The nanobody covers a patch of beta strands, the loops beside them and one face of a neighbouring helix on a lasso peptide biosynthesis PqqD family chaperone from Actinomycetes. All the structures and outcomes described here are computational predictions, and none has been tested by experiment.

Target sequence: MTAFTVRDGISRVGTEYGDVILDETNGRYWHVNPTAALVLDTVEHGGDGEKAAERLVSRFGIDHGTARTDAEKILSRLVELGVLK

Starting nanobody: EVQLLESGGGEVQPGGSLRLSCAASGFTFSYDEMSWYRQAPGKQREWVSVILSWGETLYAESVKGRFTISRDNAKNTLYLQMSSLRAEDTAVYYCAKTEKEDGVVSVDYWGQGTLVTVKP

The predicted pose of the binder on its target:
Amino acid sequence: MTAFTVRDGISRVGTEYGDVILDETNGRYWHVNPTAALVLDTVEHGGDGEKAAERLVSRFGIDHGTARTDAEKILSRLVELGVLK
Amino acid sequence: EVQLLESGGGEVQPGGSLRLSCAASGFTFSYDEMSWYRQAPGKQREWVSVILSWGETLYAESVKGRFTISRDNAKNTLYLQMSSLRAEDTAVYYCAKTEKEDGVVSVDYWGQGTLVTVKP
Repeated sequence: MTAFTVRDGISRVGTEYGDVILDETNGRYWHVNPTAALVLDTVEHGGDGEKAAERLVSRFGIDHGTARTDAEKILSRLVELGVLK
Repeated sequence: EVQLLESGGGEVQPGGSLRLSCAASGFTFSYDEMSWYRQAPGKQREWVSVILSWGETLYAESVKGRFTISRDNAKNTLYLQMSSLRAEDTAVYYCAKTEKEDGVVSVDYWGQGTLVTVKP
């Protein structure tokens, strides 16, 4: 099972020109691009990498293989940054 | 040369208020992303607030509702209005000019810091 969860102290705030992640535990903030925002939103609502890839295809019109690769890379990056676990 | 100079720190009773100022020189920061950080004794420096290049403001949860970031572009000055101060707000406060690189925030320039002490 490739389940991911958002770490404690992480919140996402929408702004006029994009989303920002607030990391209260580490005292940092991150700007996120629209694809990363969609992947994170998917995990926040209980989805997995496959669901995130489906949403990337639907929202941005990319092919499924690219979407799956992108979702996996984004998830790995968010774990590295301490946003997901 | 770019310089950021904080002022307005001092000793205050719990529940009190202070306004920090950060005078900028060597650049005009009308559209820069500017932020406040703080570092309490023995802790890592942590983000407190940011004013984004388009004017929206964000706050760390620990200060939301108590602190207000603002700027006066004519004076090239960033402000942090602090209210309802608590002992845990004691720290050196730093003004920062930030940049973004692939969604990661990094600080271009730090100020020297101004000490805020909230007495027990």

Numbering runs sequentially along each chain and follows no antibody scheme. At the start, the binder's Glu33, in CDR1, hydrogen-bonds to target Tyr29 and His31. CDR2 lies over the target loop from Thr15 to Tyr17, framework Trp47 rests against target Leu22 and Tyr29, and CDR3 runs beside the strand carrying target Trp30. This design is the first running best.

Thr98Met + Gly103Tyr, both in CDR3, gives a predicted gain. Methionine trades a hydrogen bond to target Tyr29 for packing against it. The new tyrosine reaches target Asn33, Lys73 and Ile74, and the backbone pairing shifts: position 103 now bonds to target Asn33, leaving target His31 to binder Val105. Either the added packing or the new register could be responsible. This variant becomes the running best.

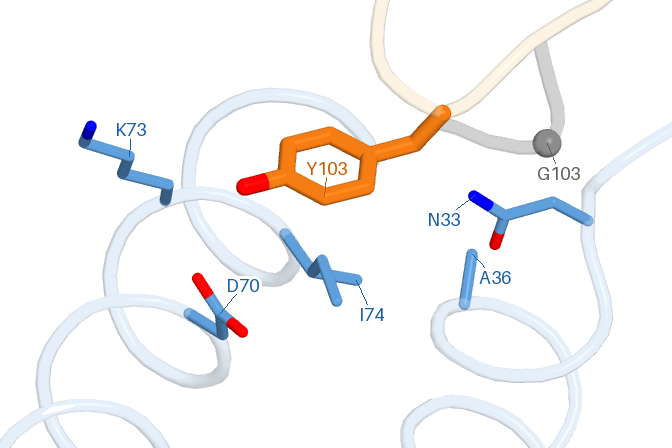
Gly103Tyr near target Asn33, Lys73 and Ile74, with the old binder laid onto the new pose, the old side chain gray, the new one orange and target residues blue. Throughout, dashed lines are the polar contacts of just the one model drawn; the description keeps to bonds found in a majority of the models.

Glu33Asp + Val50Thr + Glu101Met brings a large predicted loss, with no reliable binding pose. In the running best, binder Glu33 bonds to target Tyr29 and His31, Val50 in CDR2 touches that same tyrosine, and Glu101 in CDR3 forms a salt bridge with target Arg77. Shorter reach, added polarity and a lost charge could all contribute.

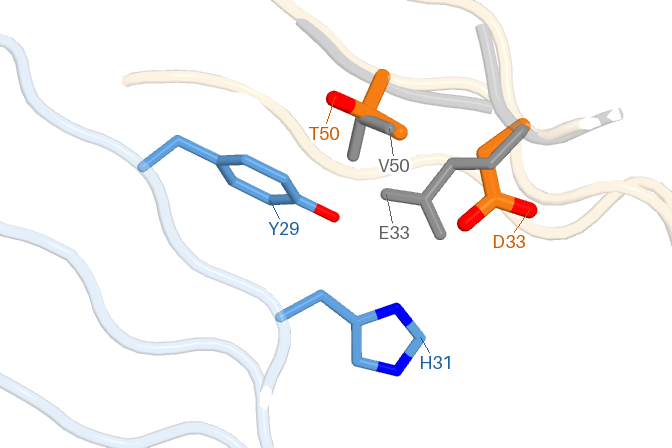
Glu33Asp + Val50Thr beside target Tyr29 and His31, with the variant laid onto the earlier pose.

With Glu33Asp + Tyr103Gly, the modelled interaction gets much weaker, and the nanobody's placement becomes uncertain. Glycine gives up the packing against the target helix, but the starting design also had glycine there. That casts suspicion on aspartate, which may be a methylene too short to bridge target Tyr29 and His31.

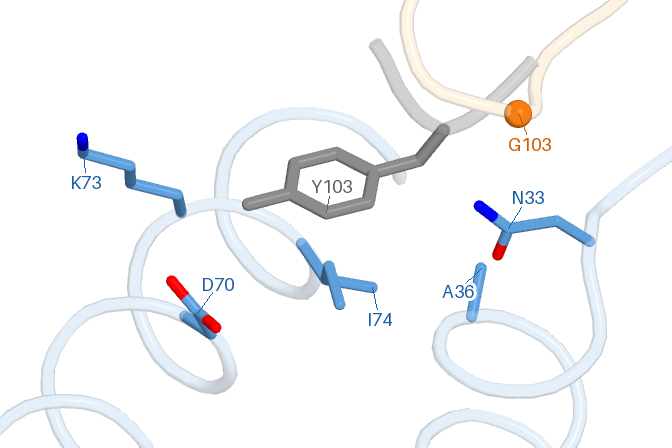
Tyr103Gly near target Asn33, Lys73 and Ile74.

Glu33Gln + Leu58Val is predicted to be deleterious. Glutamine keeps the hydrogen bonds to target Tyr29 and His31, and valine in CDR2 still meets target Val20, so the contacts offer little explanation. A neutral amide may be a poorer partner than a carboxylate, or the smaller valine may fill its space less well.

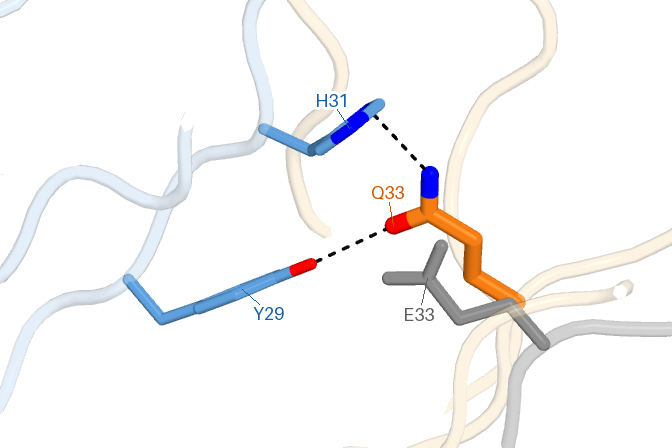
Glu33Gln beside target Tyr29 and His31.

For Glu33Asp + Trp54Phe + Glu99Gly, the predicted loss is large, and no dependable complex emerges. Binder Glu99, in CDR3, has no stable target partner in the running best, whereas Trp54, in CDR2, spreads across target Thr15, Glu16, Tyr17 and His31. Shrinking this ring while shortening the acid at 33 plausibly undermines the hold around that histidine.

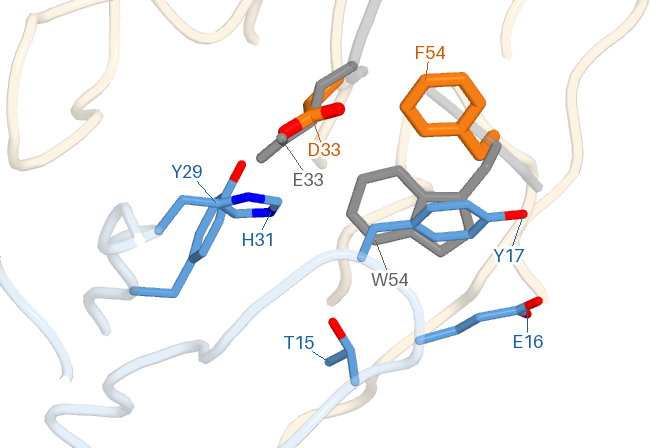
Trp54Phe + Glu33Asp with target Thr15, Glu16, Tyr17, Tyr29 and His31.

Glu56Leu + Leu58Tyr, both in CDR2, is predicted to be strongly deleterious and leaves the binding mode unresolved. Binder Glu56 only grazes target Gly14 to Glu16, while binder Leu58 sits against target Val20. A long, rigid tyrosine may not fit that aliphatic contact, though putting leucine at a polar edge could also be costly.

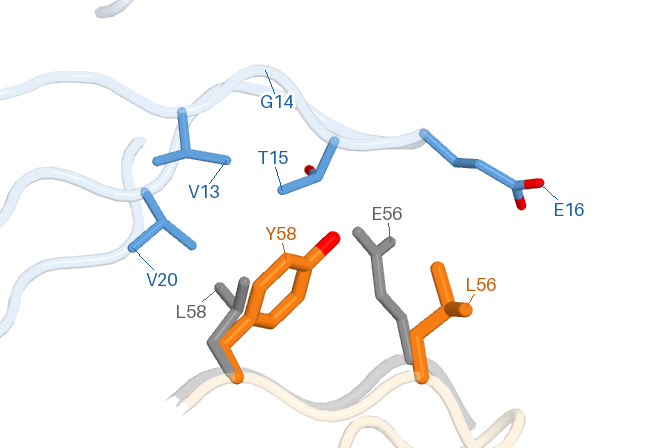
Leu58Tyr + Glu56Leu near target Val13, Glu16 and Val20, with the variant laid onto the earlier pose.

Trp54Phe + Tyr103Gly + Val105Arg makes the modelled interaction much weaker, with no trustworthy pose to inspect. The first two replacements remove aromatic surface from the contacts with the target's Thr15 loop and its helix. The third puts a long, charged side chain where valine lay against target His31. Their effects cannot be separated.

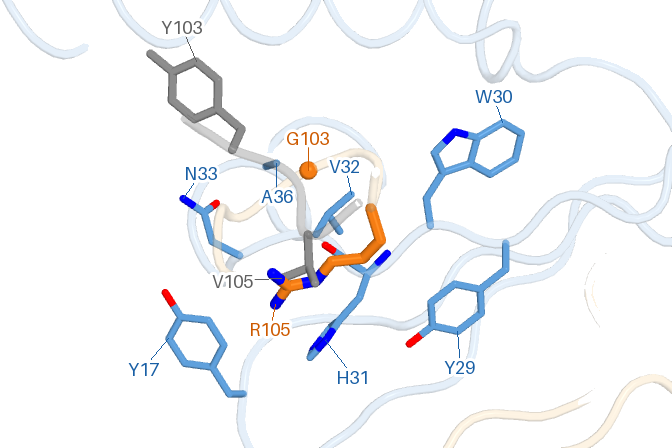
Tyr103Gly + Val105Arg near target Tyr17 and Tyr29 to Asn33, with the variant laid onto the earlier pose.

Trp54Ala + Glu56Lys + Tyr103Met produces a large predicted loss and no settled orientation. Lysine might seem a better neighbour for target Glu16 than glutamate is, but alanine strips away the indole covering that loop, and methionine replaces the ring against target Lys73 and Ile74. Lost packing probably outweighs any electrostatic benefit.

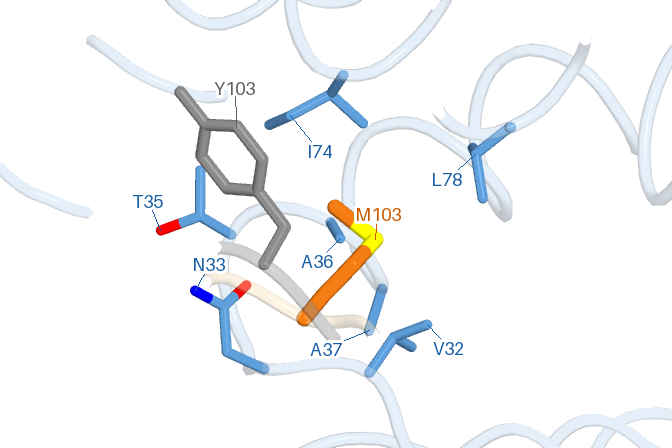
Tyr103Met near target Asn33, Ala36 and Ile74, with the variant laid onto the earlier pose.

The prediction for Glu33Leu + Leu52Gly + Tyr103Phe is strongly deleterious, and the binder cannot be placed reliably. Leucine's side chain cannot hydrogen-bond to target Tyr29 or His31, and glycine in CDR2 removes the side chain that met target Thr15. Phenylalanine preserves the ring that faced the helix, making it the least likely culprit.

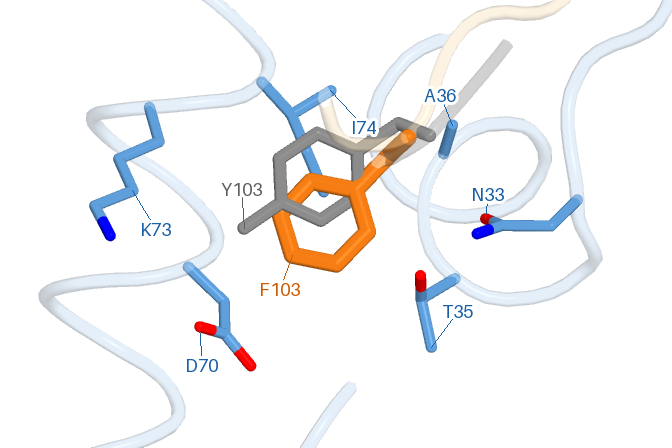
Tyr103Phe among target Asn33, Asp70, Lys73 and Ile74.

Val50Tyr + Trp54Met + Asp102Thr gives a large predicted loss, without a well-defined complex. Binder Asp102, in CDR3, only brushes target Asn33, so the CDR2 changes are easier to suspect. Tyrosine may crowd target Tyr29 where valine fitted, and flexible methionine lacks the flat face that tryptophan offers the target loop.

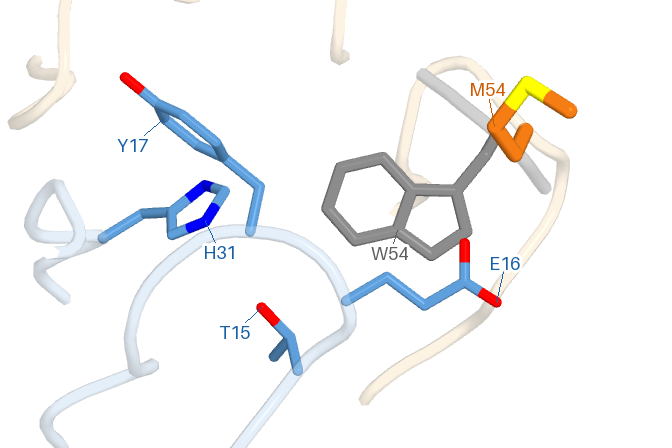
Trp54Met near target Thr15, Glu16, Tyr17 and His31, with the variant laid onto the earlier pose.

With Trp54Tyr + Tyr103Gly, the modelled interaction gets weaker. Of the tryptophan's target partners, tyrosine retains only Tyr17, and binder Leu52 comes away from target Thr15. Gly103 loses both the helix packing and the backbone bond to target Asn33, merely skimming target Trp30 and His31. CDR2 and CDR3 appear to loosen together.

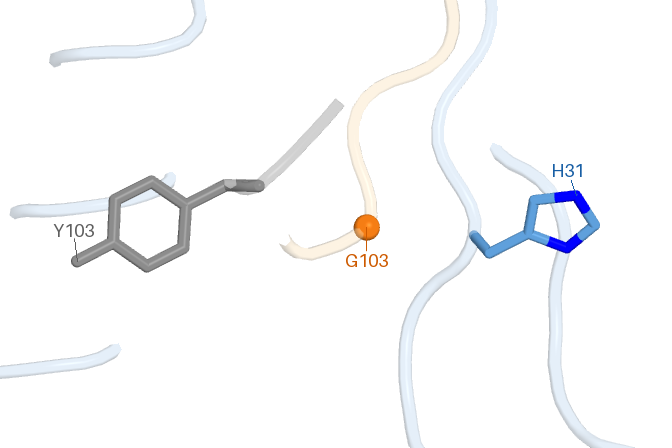
Tyr103Gly near target His31, with the old binder laid onto the new pose.

Trp54His + Met98Tyr + Tyr103Thr is predicted to be strongly deleterious, leaving the pose in doubt. Histidine offers the target's Thr15 loop a smaller, more polar ring, and threonine has less reach toward the helix than tyrosine. At 98, a bulky ring may struggle to fit where methionine meets target Tyr29.

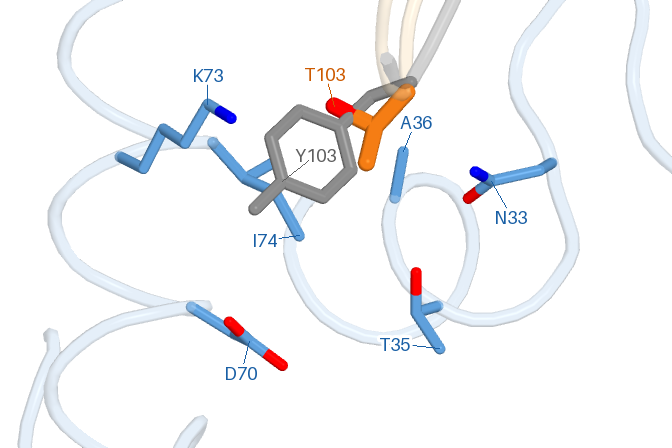
Tyr103Thr among target Asn33, Ala36, Lys73 and Ile74.

Val104Leu + Val105Arg, adjacent in CDR3, comes out as a predicted loss. Leucine keeps valine's contacts with target Trp30 and Leu81 and adds target Val32, while arginine preserves the backbone bond and packing with target His31. Binder Trp54 does slip off target Thr15, but the contacts do not clearly account for the result. The extra bulk may be awkward so close to the strand.

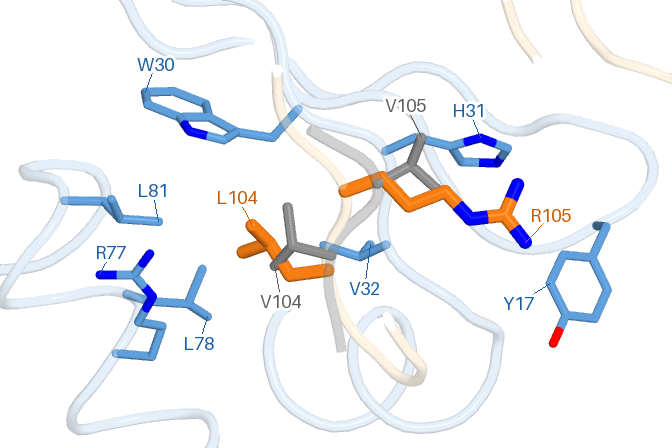
Val104Leu + Val105Arg with target Trp30, His31, Val32 and Leu81.

With Glu101Arg + Tyr103Gly + Val107Thr, the modelled interaction gets stronger. Position 101 exchanges its salt bridge to target Arg77 for one to target Glu80, and the new arginine lies along Arg77 despite their like charges. Gly103 sheds the tyrosine's packing but keeps the backbone bond to target Asn33, while binder position 107 makes no lasting contact before or after. Binder Trp54 also gains a hydrogen bond to target Glu16. The ring at 103 is evidently dispensable in this setting, perhaps because arginine engages the helix instead. All three replacements enter the running best, alongside Met98.

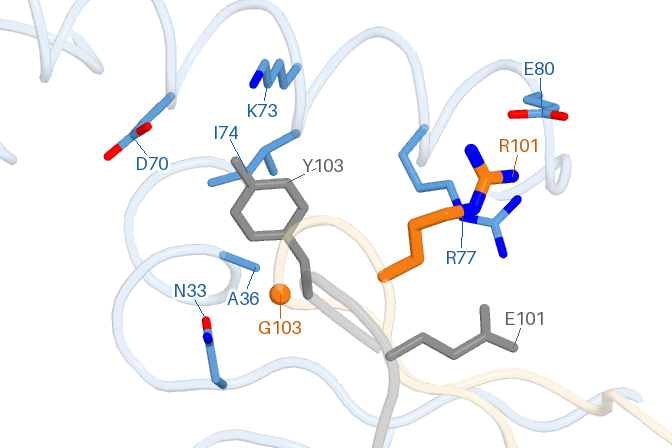
Tyr103Gly + Glu101Arg with target Asn33, Lys73, Ile74, Arg77 and Glu80.

Glu33Tyr + Gly103Val + Val104Thr yields a large predicted loss against this new running best, with no convincing pose. Tyrosine is unlikely to reproduce the carboxylate's bonds to target Tyr29 and His31, and valine may restrict the backbone that pairs with target Asn33. Threonine brings a hydroxyl into the largely hydrophobic pocket formed by target Trp30, Val32, Arg77, Leu78 and Leu81.

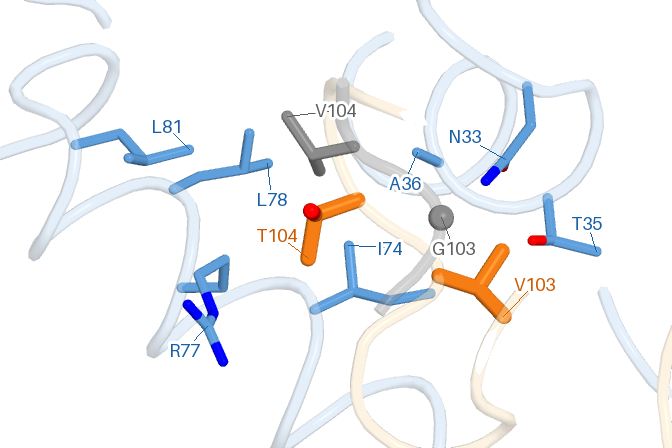
Val104Thr + Gly103Val near target Asn33, Ile74, Arg77, Leu78 and Leu81.

Asp102Leu + Val105Ile is predicted to be strongly deleterious, and the binding geometry becomes uncertain. In the running best, binder Asp102 lies against target Arg77, where its negative charge may ease the approach of binder Arg101. Leucine would remove that compensation, while isoleucine adds bulk where the binder backbone pairs with target His31.

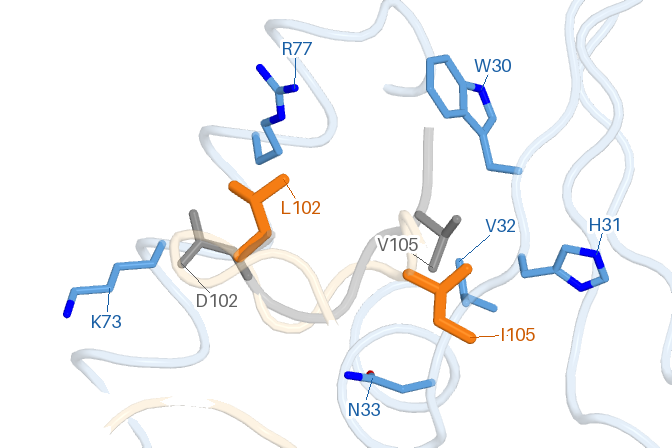
Asp102Leu + Val105Ile near target Trp30 to Asn33, Lys73 and Arg77.

Ser35Asp + Trp54Phe + Ser106Arg leaves the modelled interaction much weaker and the complex poorly defined. Aspartate introduces a charge where serine, in CDR1, lightly touches target Tyr29, and phenylalanine has no side-chain donor for target Glu16. In CDR3, Ser106 hydrogen-bonds to target Arg77 and contacts target Leu81, so arginine there could bring both crowding and repulsion.

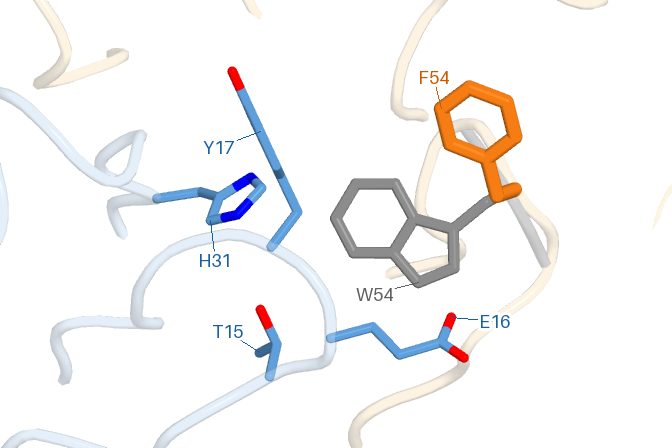
Trp54Phe near target Thr15, Glu16, Tyr17 and His31, with the variant laid onto the earlier pose.

Met98Ser + Glu99Gly + Val105Ala gives a large predicted gain. Serine replaces methionine's packing against target Tyr29 with a hydrogen bond, like the one the original threonine made. Glycine gives up the salt bridge that binder Glu99 makes to target Arg77 in the running best, and alanine keeps the backbone bond to target His31 without valine's packing. Since contacts are mostly removed, they alone do not explain the gain. Smaller side chains and a more flexible backbone may let CDR3 settle against the strand, though no single replacement can take the credit. All three are carried forward.

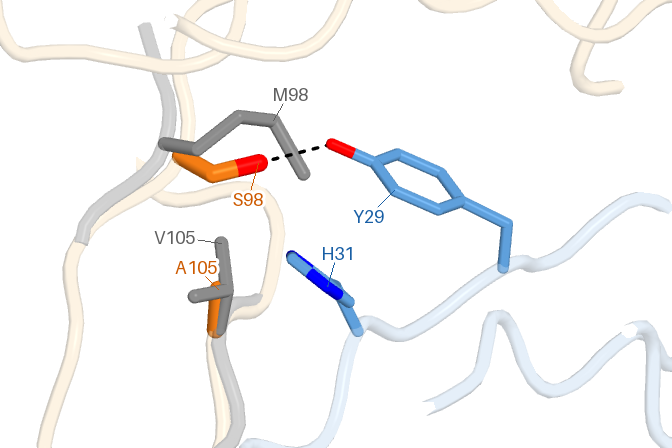
Val105Ala + Met98Ser beside target Tyr29 and His31.

That variant is the best overall, with a confidently modelled interface and a large predicted gain over the start. Its net changes, all in CDR3, are Thr98Ser + Glu99Gly + Glu101Arg + Val105Ala + Val107Thr.

Final nanobody: EVQLLESGGGEVQPGGSLRLSCAASGFTFSYDEMSWYRQAPGKQREWVSVILSWGETLYAESVKGRFTISRDNAKNTLYLQMSSLRAEDTAVYYCAKSGKRDGVASTDYWGQGTLVTVKP

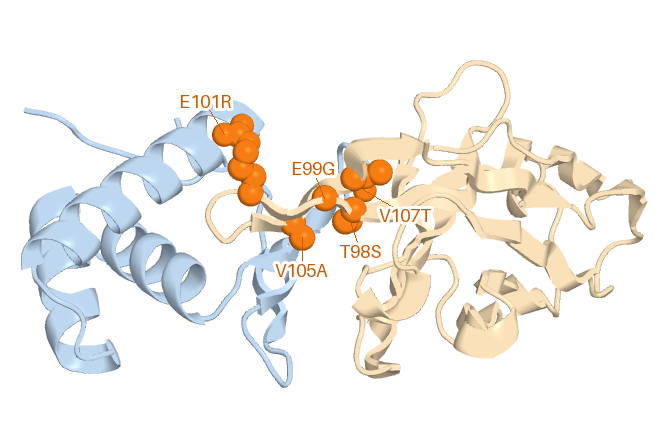
The whole final complex, with the target pale blue, the binder pale orange and the side chains that differ from the start as orange spheres.

The predictions favor a binder centred on target Tyr29 and His31, with glutamate at binder position 33 reaching both and a small hydroxyl side chain at 98 bonding to the tyrosine. Around this centre, they favor tryptophan at 54 over target Glu16 and Tyr17, and moderate aliphatic side chains at 50, 52 and 58. Framework Trp47 also contributes packing and a backbone bond, though it is never varied.

In CDR3, the favored arrangement pairs the backbones of Gly103 and Ala105 with target Asn33 and His31, seats Val104 in the hydrophobic pocket between strand and helix, and has glycine at 99. Along the helix, binder Arg101 meets target Glu80, while binder Asp102 and Ser106 flank target Arg77.

The predictions disfavor shortening or neutralizing binder Glu33, shrinking Trp54, putting aromatic rings at 50, 58 or 98, and enlarging the side chains from 104 to 106. Every variant combines several replacements, so these preferences are inferences, best supported at 33 and 54, where every replacement tried accompanies a predicted loss.